Reshaping an antibody against ribosomal protein uL29

The starting design was an antibody Fv set against the N-terminal region of uL29, a protein of the archaeal large ribosomal subunit. No binding was measured, so the structures and effects described here are all computer predictions.

Target: MAILRSDEIQGMDDSEMDERLTQLRKELMKINGVLASGGIPEDVGKAREIKRTIARIKTIKTQKTRGMGSKAQIKGKGEVSKKR

Starting design: VH: DVQLQESGPSLVKPSQTLSLTCSVTGDSINNRALSWIRKFPGNRLEYMGYVHILGKNYYNPSLKSRISITRDTSKNQYYLDLNSVTTEDTATYYCANFLGKYWGQGTLVTVSA VL: DIVLTQSPATLSVTPGNSVSLSCRASQSLYFPVHWYQQKSHESPRLLIKYSDTPNSGIPSRFSGSGSGTDFTLSINSVETEDFGMYFCQQGDQMPRTFGGGTKLEIK

Computed backbone of the complex, before any changes:
């Protein structure tokens, strides 16, 4: 389940996308801090979904800046090759 | 300078369909999702759903079988249809951009026999 | 659905005094809540984004804090124009949900 859907992100301006990235990076830093201190992360899938959502936002930002429509690959959602 | 305005009937009879229009003017908000929100008597707010410019939509599960949110890109208008209304659907209805930074003035719809 | 519980339901204050409004989420949020003000016969007005970031044009007497599940809106030196309803809203999970509101009224 995506934290943010591609159509949700496409409805945002650059300021909101940047703010969402900041919040997701803060949450990811908390998870990484637990790992660095030797703790056991309670939700490994959470970090993966955060990273995926960050990538999705960055892709959509790039597409809006270039004014280009992506054709061959789904950059907004990311074409998910098999995990591992 | 983005402006949103709701329009439609202020009185709807039970079992009928409530139909509202949100007109967008000013600076372009193309390629954005537009949301519908309602405020019940007693100050409870409910997020009803959104529609994206490409027609992708989301409906609150509490309304899923009764709600339709659509848009006409040539008119820069967005539409809310709520079927089979009851007096419990009496509320002030708002359209808002997805961020929630711009809201229409709201329109009170009363459902009464 | 994520439930937001606001307290108190009503807060009576003399202009010039400072207040704090509480919003508690039923689960930890990735994206902190937003705060809205709604005065009588007006549309909601976005005050604070992501718990602590004022929206453009919002007076500096409004500030916010909190993370995870507990969030606070603070109003320093309440002015007469500040009376009305205040709502927190989460956009972390669809459907987006609002708190039940806090009514700020003159004492």
């Amino acid at each position: 389940m995506a934290i943010l859907r591609s159509d949700e992100i496409q409805g945002m301006d650059d300021s909101e996308m940047d703010e969402r990235l900041t919040q997701l990076r803060k949450e990811l830093m908390k998870i990484n801090g637990v790992l660095a201190s030797g703790g056991i992360p309670e939700d490994v899938g959470k970090a993966r979904e955060i990273k995926r959502t960050i990538a999705r936002i960055k892709t959509i930002k790039t597409q809006k800046t270039r004014g280009m429509g992506s054709k061959a690959q789904i950059k907004g959602k990311g074409e998910v090759s098999k995990k591992r | 300078d983005v402006q949103l305005q709701e329009s439609g009937p202020s009185l709807v009879k039970p079992s009928q369909t409530l139909s509202l229009t949100c007109s967008v003017t000013g600076d372009s908000i193309n390629n954005r999702a537009l949301s519908w929100i309602r405020k019940f008597p007693g100050n409870r707010l409910e997020y009803m759903g959104y529609v994206h410019i490409l027609g992708k939509n989301y409906y609150n599960p509490s309304l899923k079988s009764r709600i339709s949110i659509t848009r006409d890109t040539s008119k820069n208008q967005y539409y809310l249809d709520l079927n089979s209304v009851t007096t419990e659907d009496t509320a002030t209805y708002y359209c808002a951009n997805f961020l929630g930074k711009y809201w229409g003035q709201g329109t009170l719809v009363t459902v009464s026999a | 659905d994520i439930v937001l519980t606001q307290s108190p339901a009503t807060l009576s204050v003399t202009p010039g005094n400072s207040v704090s409004l509480s919003c508690r989420a039923s689960q930890s949020l990735y994206f902190p809540v937003h705060w809205y003000q709604q005065k009588s016969h007006e549309s909601p007005r976005l005050l604070i984004k992501y718990s602590d970031t004022p929206n453009s044009g919002i007076p500096s007497r409004f500030s916010g804090s909190g993370s995870g599940t507990d969030f606070t809106l603070s109003i320093n030196s309440v002015e007469t124009e500040d009376f009305g309803m205040y709502f927190c809203q989460q956009g972390d999970q669809m459907p987006r949900t609002f708190g039940g509101g806090t009514k700020l009224e003159i004492k």

Numbering runs sequentially along each chain, with no antibody scheme. H: and L: mark the binder's heavy and light chains, and unprefixed residues belong to the target.

The heavy chain lay along a short target helix, touching Asp7, Glu8, Gln10 and Gly11, and reached Glu16 in the next helix. The light chain covered more of that second helix, from Glu19 to Leu24, along with Ile3 and Leu4 near the N-terminus. Each variant was built on the best design so far, which I call the reference, and compared with it.

My read on the first variant, L:Tyr50Glu/L:Asp92Leu, is a large predicted loss in affinity. L:Tyr50, in CDR-L2, had rested against Glu19, Arg20 and Gln23 and hydrogen-bonded to Arg20, while L:Asp92, in CDR-L3, only grazed Ile3. The variant could not be placed reliably. Trading a ring for a negative charge beside Glu19 may have hurt, but the two changes cannot be separated here.

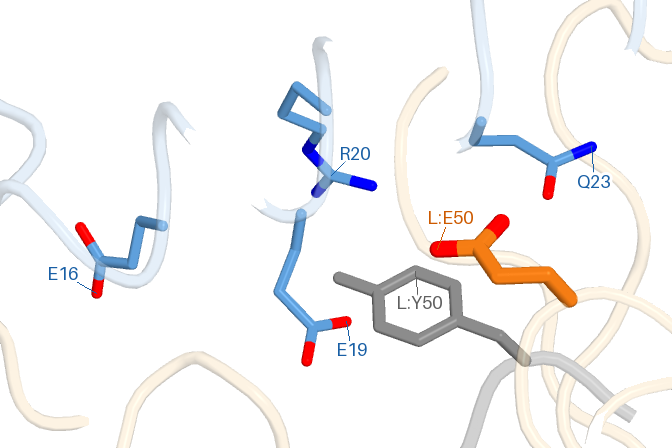
L:Tyr50Glu beside Glu16, Glu19, Arg20 and Gln23, with the old side chain in gray, the new one in orange and target residues in blue. These views use one predicted model apiece and draw its polar contacts as dashes; the text goes by what most predictions agree on, which may be fewer bonds.

For H:Leu99Ala/L:Phe31Ser, the prediction was that binding went down. H:Leu99, in CDR-H3, had leaned on Glu16, and L:Phe31, in CDR-L1, had contacted Ile3, Leu4, Arg20, Gln23 and Leu24. Both changes removed hydrophobic bulk, and no dependable pose emerged.

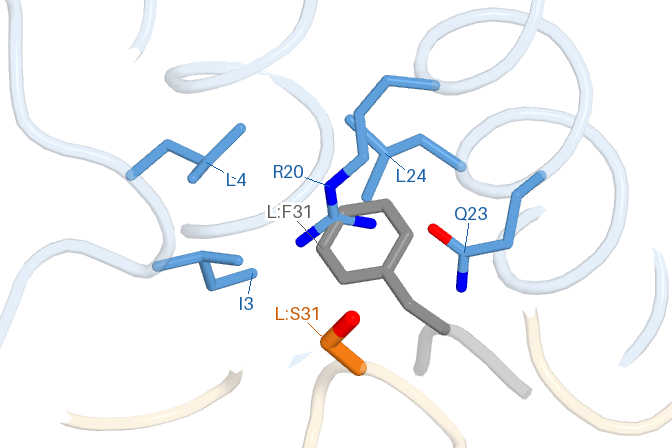
L:Phe31Ser with Ile3, Leu4, Arg20, Gln23 and Leu24.

The binder carrying L:Phe31Leu alone was predicted to bind far less well than the reference. Its position on the target was again uncertain. Leucine is still hydrophobic, so I infer that this largely nonpolar patch needs the size or flat face of a ring.

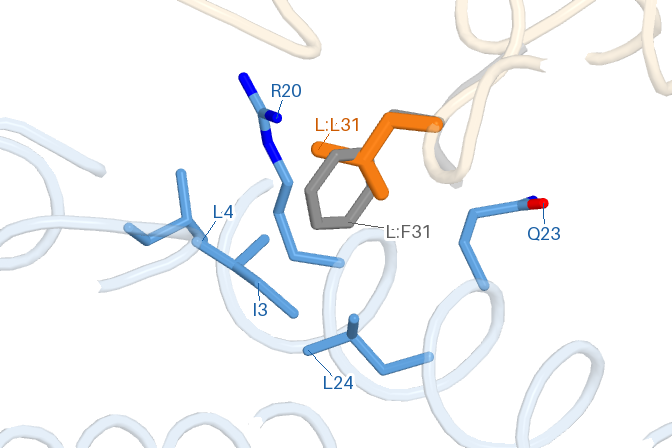
L:Phe31Leu, laid onto the earlier design's pose, with Ile3, Leu4, Arg20, Gln23 and Leu24.

In the H:Lys56Ser variant, predicted recognition of the target was intact. This CDR-H2 lysine had touched Asp7 while sitting near the like charge of Arg5. Serine hydrogen-bonded to Asp7 instead, and the pose shifted. The two arrangements seemed about equally good, and the reference stayed.

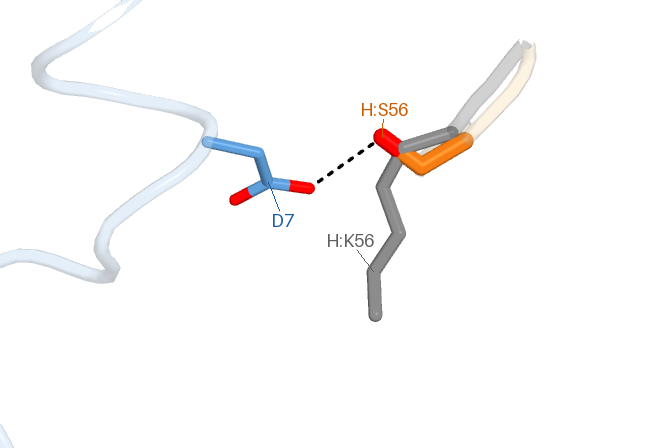
H:Lys56Ser with Asp7, the old binder laid onto the new pose.

When L:Lys49Tyr/L:Met94Trp was introduced, the modelled complex was about as tight as before. At framework position L:49, a salt bridge to Glu19 gave way to a hydrogen bond and packing with the same residue. In CDR-L3, methionine had brushed Glu8, and tryptophan found no lasting partner. The binder shifted, gaining some heavy-chain contacts and losing others, perhaps an even trade.

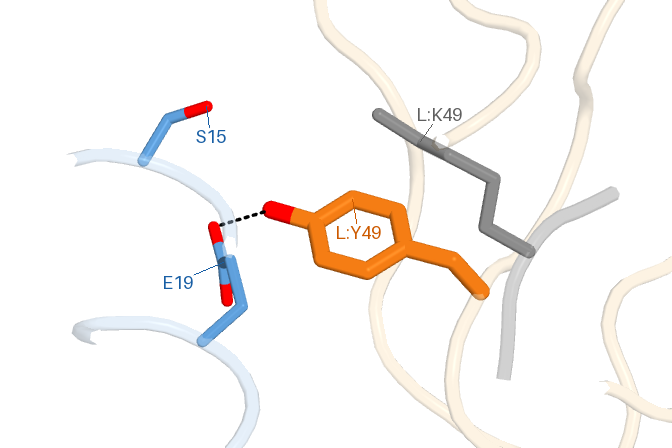
L:Lys49Tyr with Ser15 and Glu19.

I read H:Ala33Arg as a probable gain in affinity. The CDR-H1 alanine had hardly reached Gly11, whereas arginine formed a salt bridge with Glu16 in a shifted pose. It also came near Arg20, but the attraction apparently outweighed that repulsion. This variant became the reference, and in its pose L:Asp92 formed a salt bridge with Arg20.

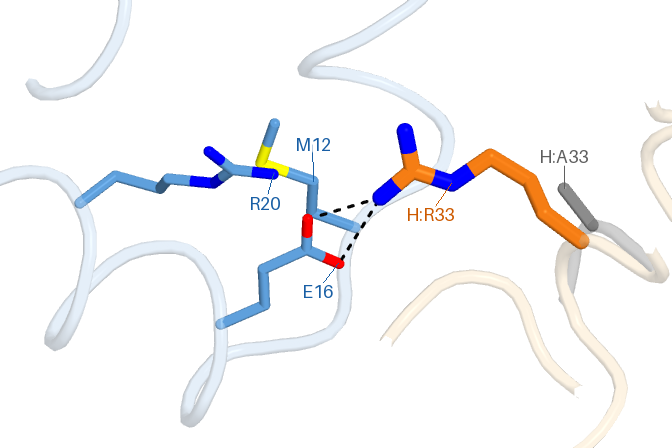
H:Ala33Arg with Met12, Glu16 and Arg20, the old binder laid onto the new pose.

The call for L:Asp92Leu on its own was that predicted binding fell. Leucine could lie against Arg20 but could not pair with its charge. L:Tyr50 picked up a hydrogen bond to Arg20, while L:Phe31 lost touch with Leu4. The missing salt bridge is the likeliest cause.

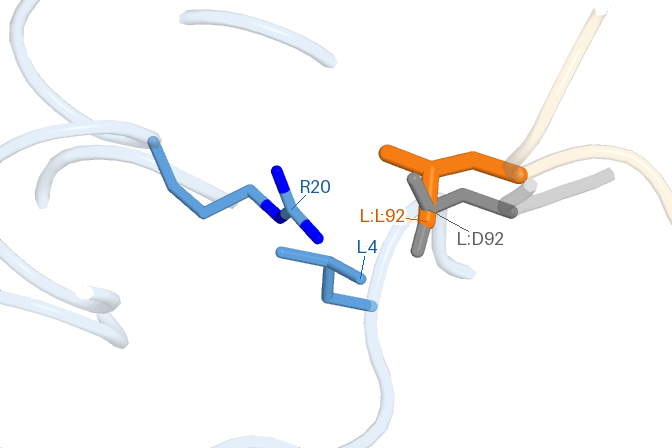
L:Asp92Leu with Leu4 and Arg20.

With H:Leu99Phe, the binder underperformed the reference in predicted binding. Phenylalanine sat against Glu16 just as leucine had, so the contacts do not explain the drop.

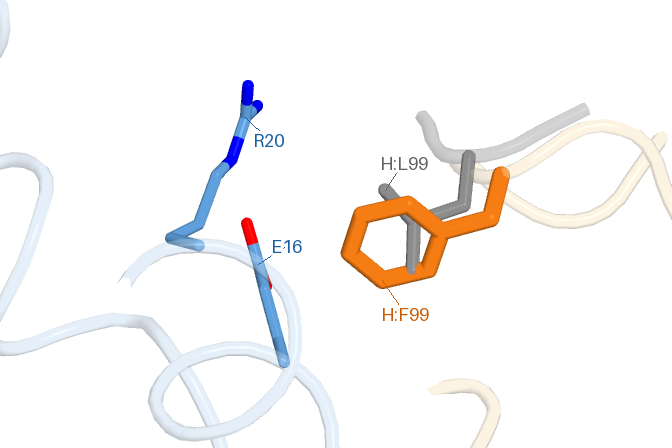
H:Leu99Phe with Glu16 and Arg20.

In the H:Arg33Ile/L:Phe31Gly variant, computed recognition was far poorer. Isoleucine contacted Glu8 and Gly11 but gave up the salt bridge to Glu16. Glycine left the patch under L:Phe31 almost bare, just skimming Arg20 and Gln23. The pose moved, and H:His52 lost its hold on Gly11. Earlier single changes suggest that both substitutions could have contributed.

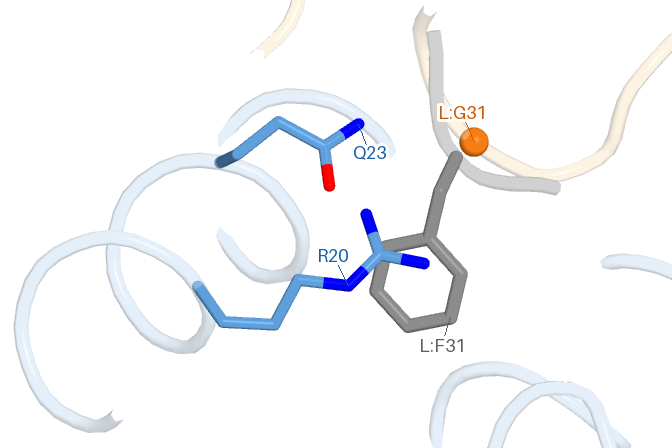
L:Phe31Gly with Arg20 and Gln23, the old binder laid onto the new pose.

Introducing L:Tyr50Leu made the predicted complex much weaker. Tyrosine had spanned Glu19 and Gln23, a helical turn apart, but leucine reached only Glu19. L:Pro32 made contact with Gln23, evidently without compensating. A broad ring with a polar tip probably suits this polar helix face better than a branched hydrocarbon.

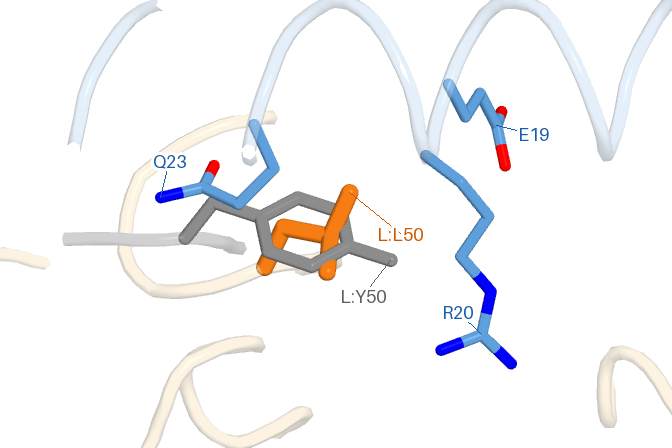
L:Tyr50Leu with Glu19, Arg20 and Gln23.

My read on H:Leu99Gly is probably no real difference in affinity. Removing the side chain ended the steady contact with Glu16, which suggests that this packing was worth little. It also makes L:Phe31Ser the stronger suspect in the earlier pairing with H:Leu99Ala.

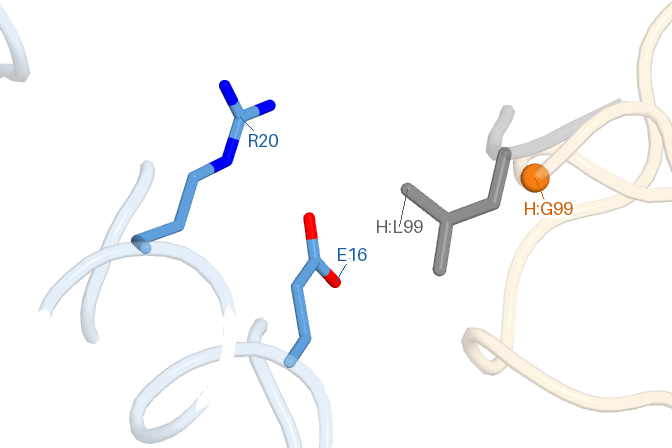
H:Leu99Gly with Glu16 and Arg20.

For H:Tyr50Ser/L:Asp92Leu, predicted binding was sharply down. Neither tyrosine nor serine at H:50, in CDR-H2, held a steady target contact. The salt bridge from L:Asp92 to Arg20 disappeared, as did a hydrogen bond from H:His52 to the Gly11 backbone, although H:Arg32 gained a salt bridge to Asp13. The loss exceeded that of L:Asp92Leu alone, so H:Tyr50 may support the interface indirectly.

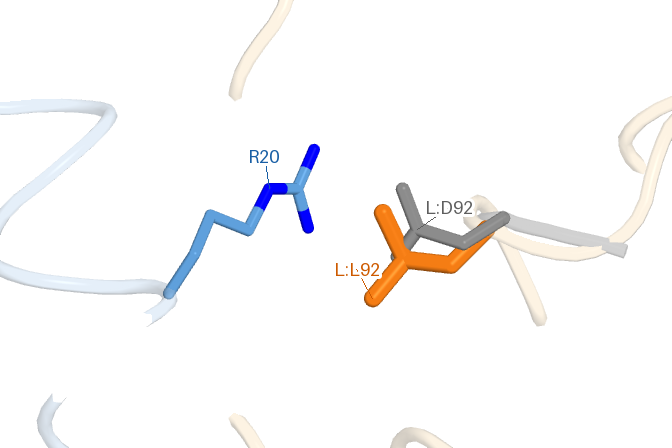
L:Asp92Leu with Arg20, the old binder laid onto the new pose.

The binder carrying H:Ile29Tyr roughly matched the reference in modelled binding. This CDR-H1 isoleucine had no consistent contact with the target. Tyrosine just reached Asp13, and H:Arg32 settled against Met12, additions that were apparently too peripheral to matter.

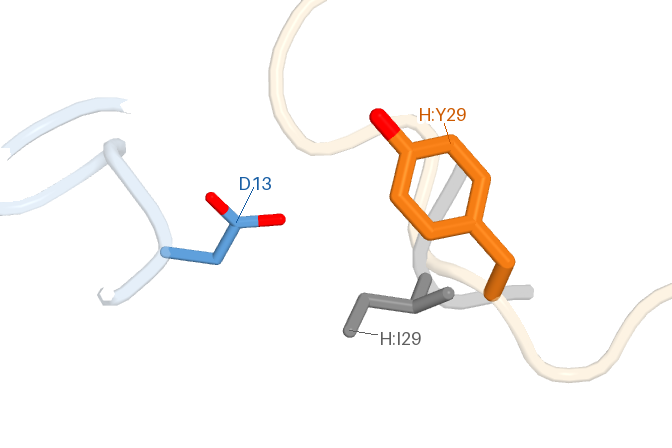
H:Ile29Tyr with Asp13.

With H:Leu99Pro, recognition was predicted to be essentially unchanged. Proline kept the contact with Glu16, and new contacts elsewhere, including a hydrogen bond from H:His52 to the Asp7 backbone, brought no clear benefit. Position H:99 had now tolerated both a flexible residue and a rigid one.

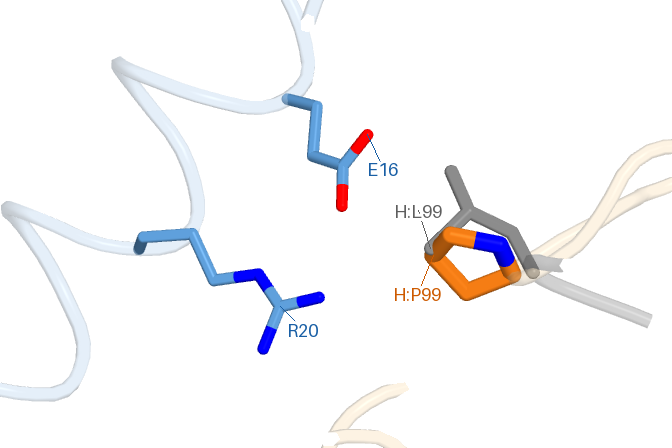
H:Leu99Pro with Glu16 and Arg20.

When L:Tyr30Leu/L:Asp92Leu was introduced, the computed complex was weaker. L:Tyr30, in CDR-L1, had rested on Ile3 and Lys46, while its replacement made only glancing contacts in a shifted pose. L:Leu92 met Leu4 instead of pairing with Arg20, and L:Phe31 lost Ile3. Since L:Asp92Leu alone had given a similar predicted loss, the cost of changing L:Tyr30 remains unclear.

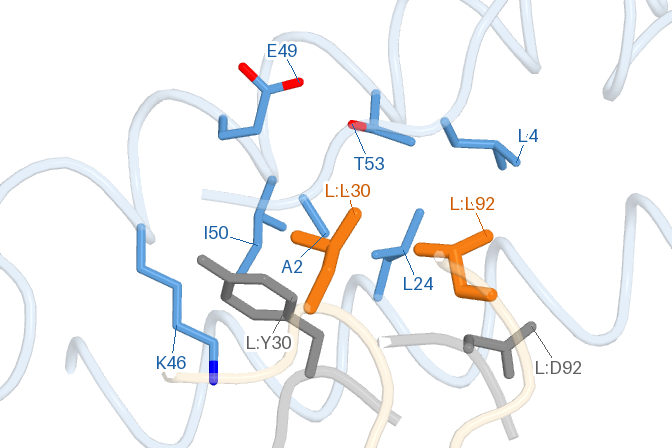
L:Tyr30Leu/L:Asp92Leu with Ala2, Leu4, Leu24, Lys46, Glu49, Ile50 and Thr53.

I read H:Phe98Gly/H:Leu99Phe as probably making little difference to affinity. H:Phe98 had only brushed Glu16 and Arg20, and glycine made no steady contact. The new H:Phe99 lay against Glu16 and Glu19. As the pose shifted, a hydrogen bond to the Gly11 backbone passed from H:His52 to H:Ile53. H:Leu99Phe had been unfavorable alone, so removing the neighboring ring may have given it room.

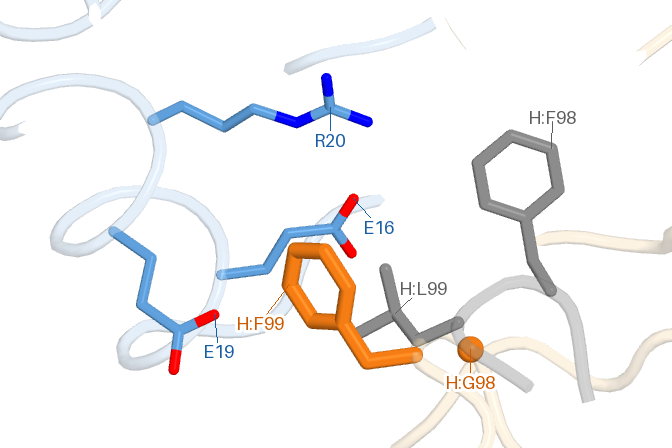
H:Phe98Gly/H:Leu99Phe with Glu16, Glu19 and Arg20.

The call for H:Arg32Val/L:Tyr50Thr was a steep fall in predicted binding. H:Arg32, in CDR-H1, had lightly touched Gly11, Met12 and Asp13, while L:Tyr50 had covered Glu19 and Gln23. No trustworthy pose was found. The result fits the other replacements of L:Tyr50, though a role for H:Arg32 cannot be excluded.

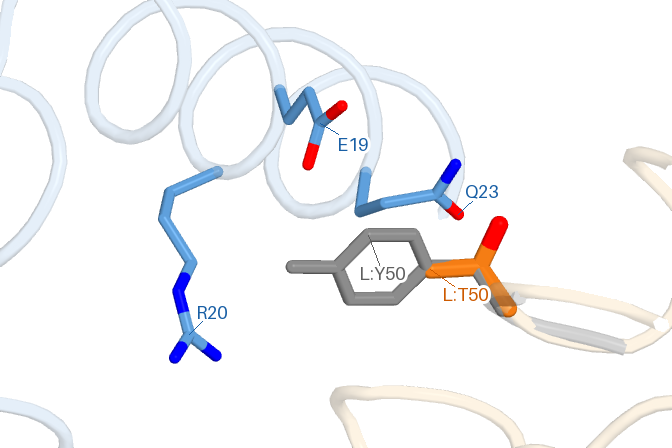
L:Tyr50Thr, laid onto the earlier design's pose, with Glu19, Arg20 and Gln23.

Carrying H:His52Asp/H:Leu54Arg, both in CDR-H2, the binder was predicted to outperform the reference. Aspartate stayed against Gly11 but lost the histidine's hydrogen bond to its backbone. Leucine had made no steady contact, whereas arginine formed a salt bridge with Asp7, hydrogen-bonded to its backbone and lay across Gln10 and Gly11. H:Arg33 also gained a salt bridge to Glu8. Better charge pairing with this acidic helix is a plausible explanation, though neither change was tried alone. Both were kept.

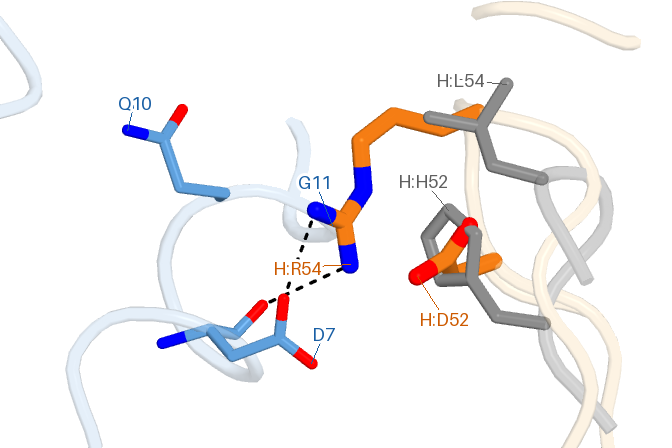
H:His52Asp/H:Leu54Arg with Asp7, Gln10 and Gly11.

The best design overall therefore carried H:Ala33Arg/H:His52Asp/H:Leu54Arg and an unchanged light chain. It was predicted to bind far better than the starting design, with a confidently modelled interface.

Final design: VH: DVQLQESGPSLVKPSQTLSLTCSVTGDSINNRRLSWIRKFPGNRLEYMGYVDIRGKNYYNPSLKSRISITRDTSKNQYYLDLNSVTTEDTATYYCANFLGKYWGQGTLVTVSA VL: DIVLTQSPATLSVTPGNSVSLSCRASQSLYFPVHWYQQKSHESPRLLIKYSDTPNSGIPSRFSGSGSGTDFTLSINSVETEDFGMYFCQQGDQMPRTFGGGTKLEIK

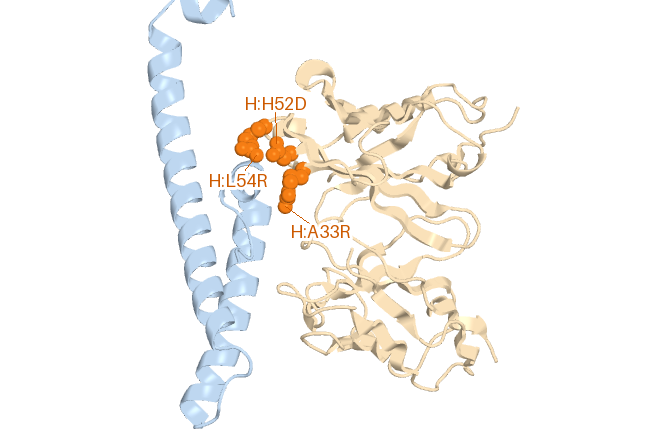
The whole final complex, with the target in pale blue, the binder in pale orange and the side chains that differ from the start as orange spheres.

Against this target, the predictions favor long, positively charged side chains facing the acidic residues: H:Arg33 for Glu8 and Glu16, and H:Arg54, introduced together with H:Asp52, for Asp7. In the final model, H:Ile53 added a backbone hydrogen bond to Gly11. On the light chain, they favor aromatic rings, with L:Phe31 over Ile3, Leu4 and Leu24 and L:Tyr50 across Glu19 and Gln23, plus an acidic residue at L:92 to meet Arg20. L:Lys49 paired with Glu19, and L:Asp52 with Lys26 and Lys30, although neither was tested alone.

The predictions argue against shrinking either of those rings, even to leucine, or making L:92 hydrophobic. They also advise caution in trimming H:Tyr50, or in placing a second ring beside H:Phe98. There was more freedom at H:29 and H:56, and for small residues at H:99, but none of those changes improved predicted binding.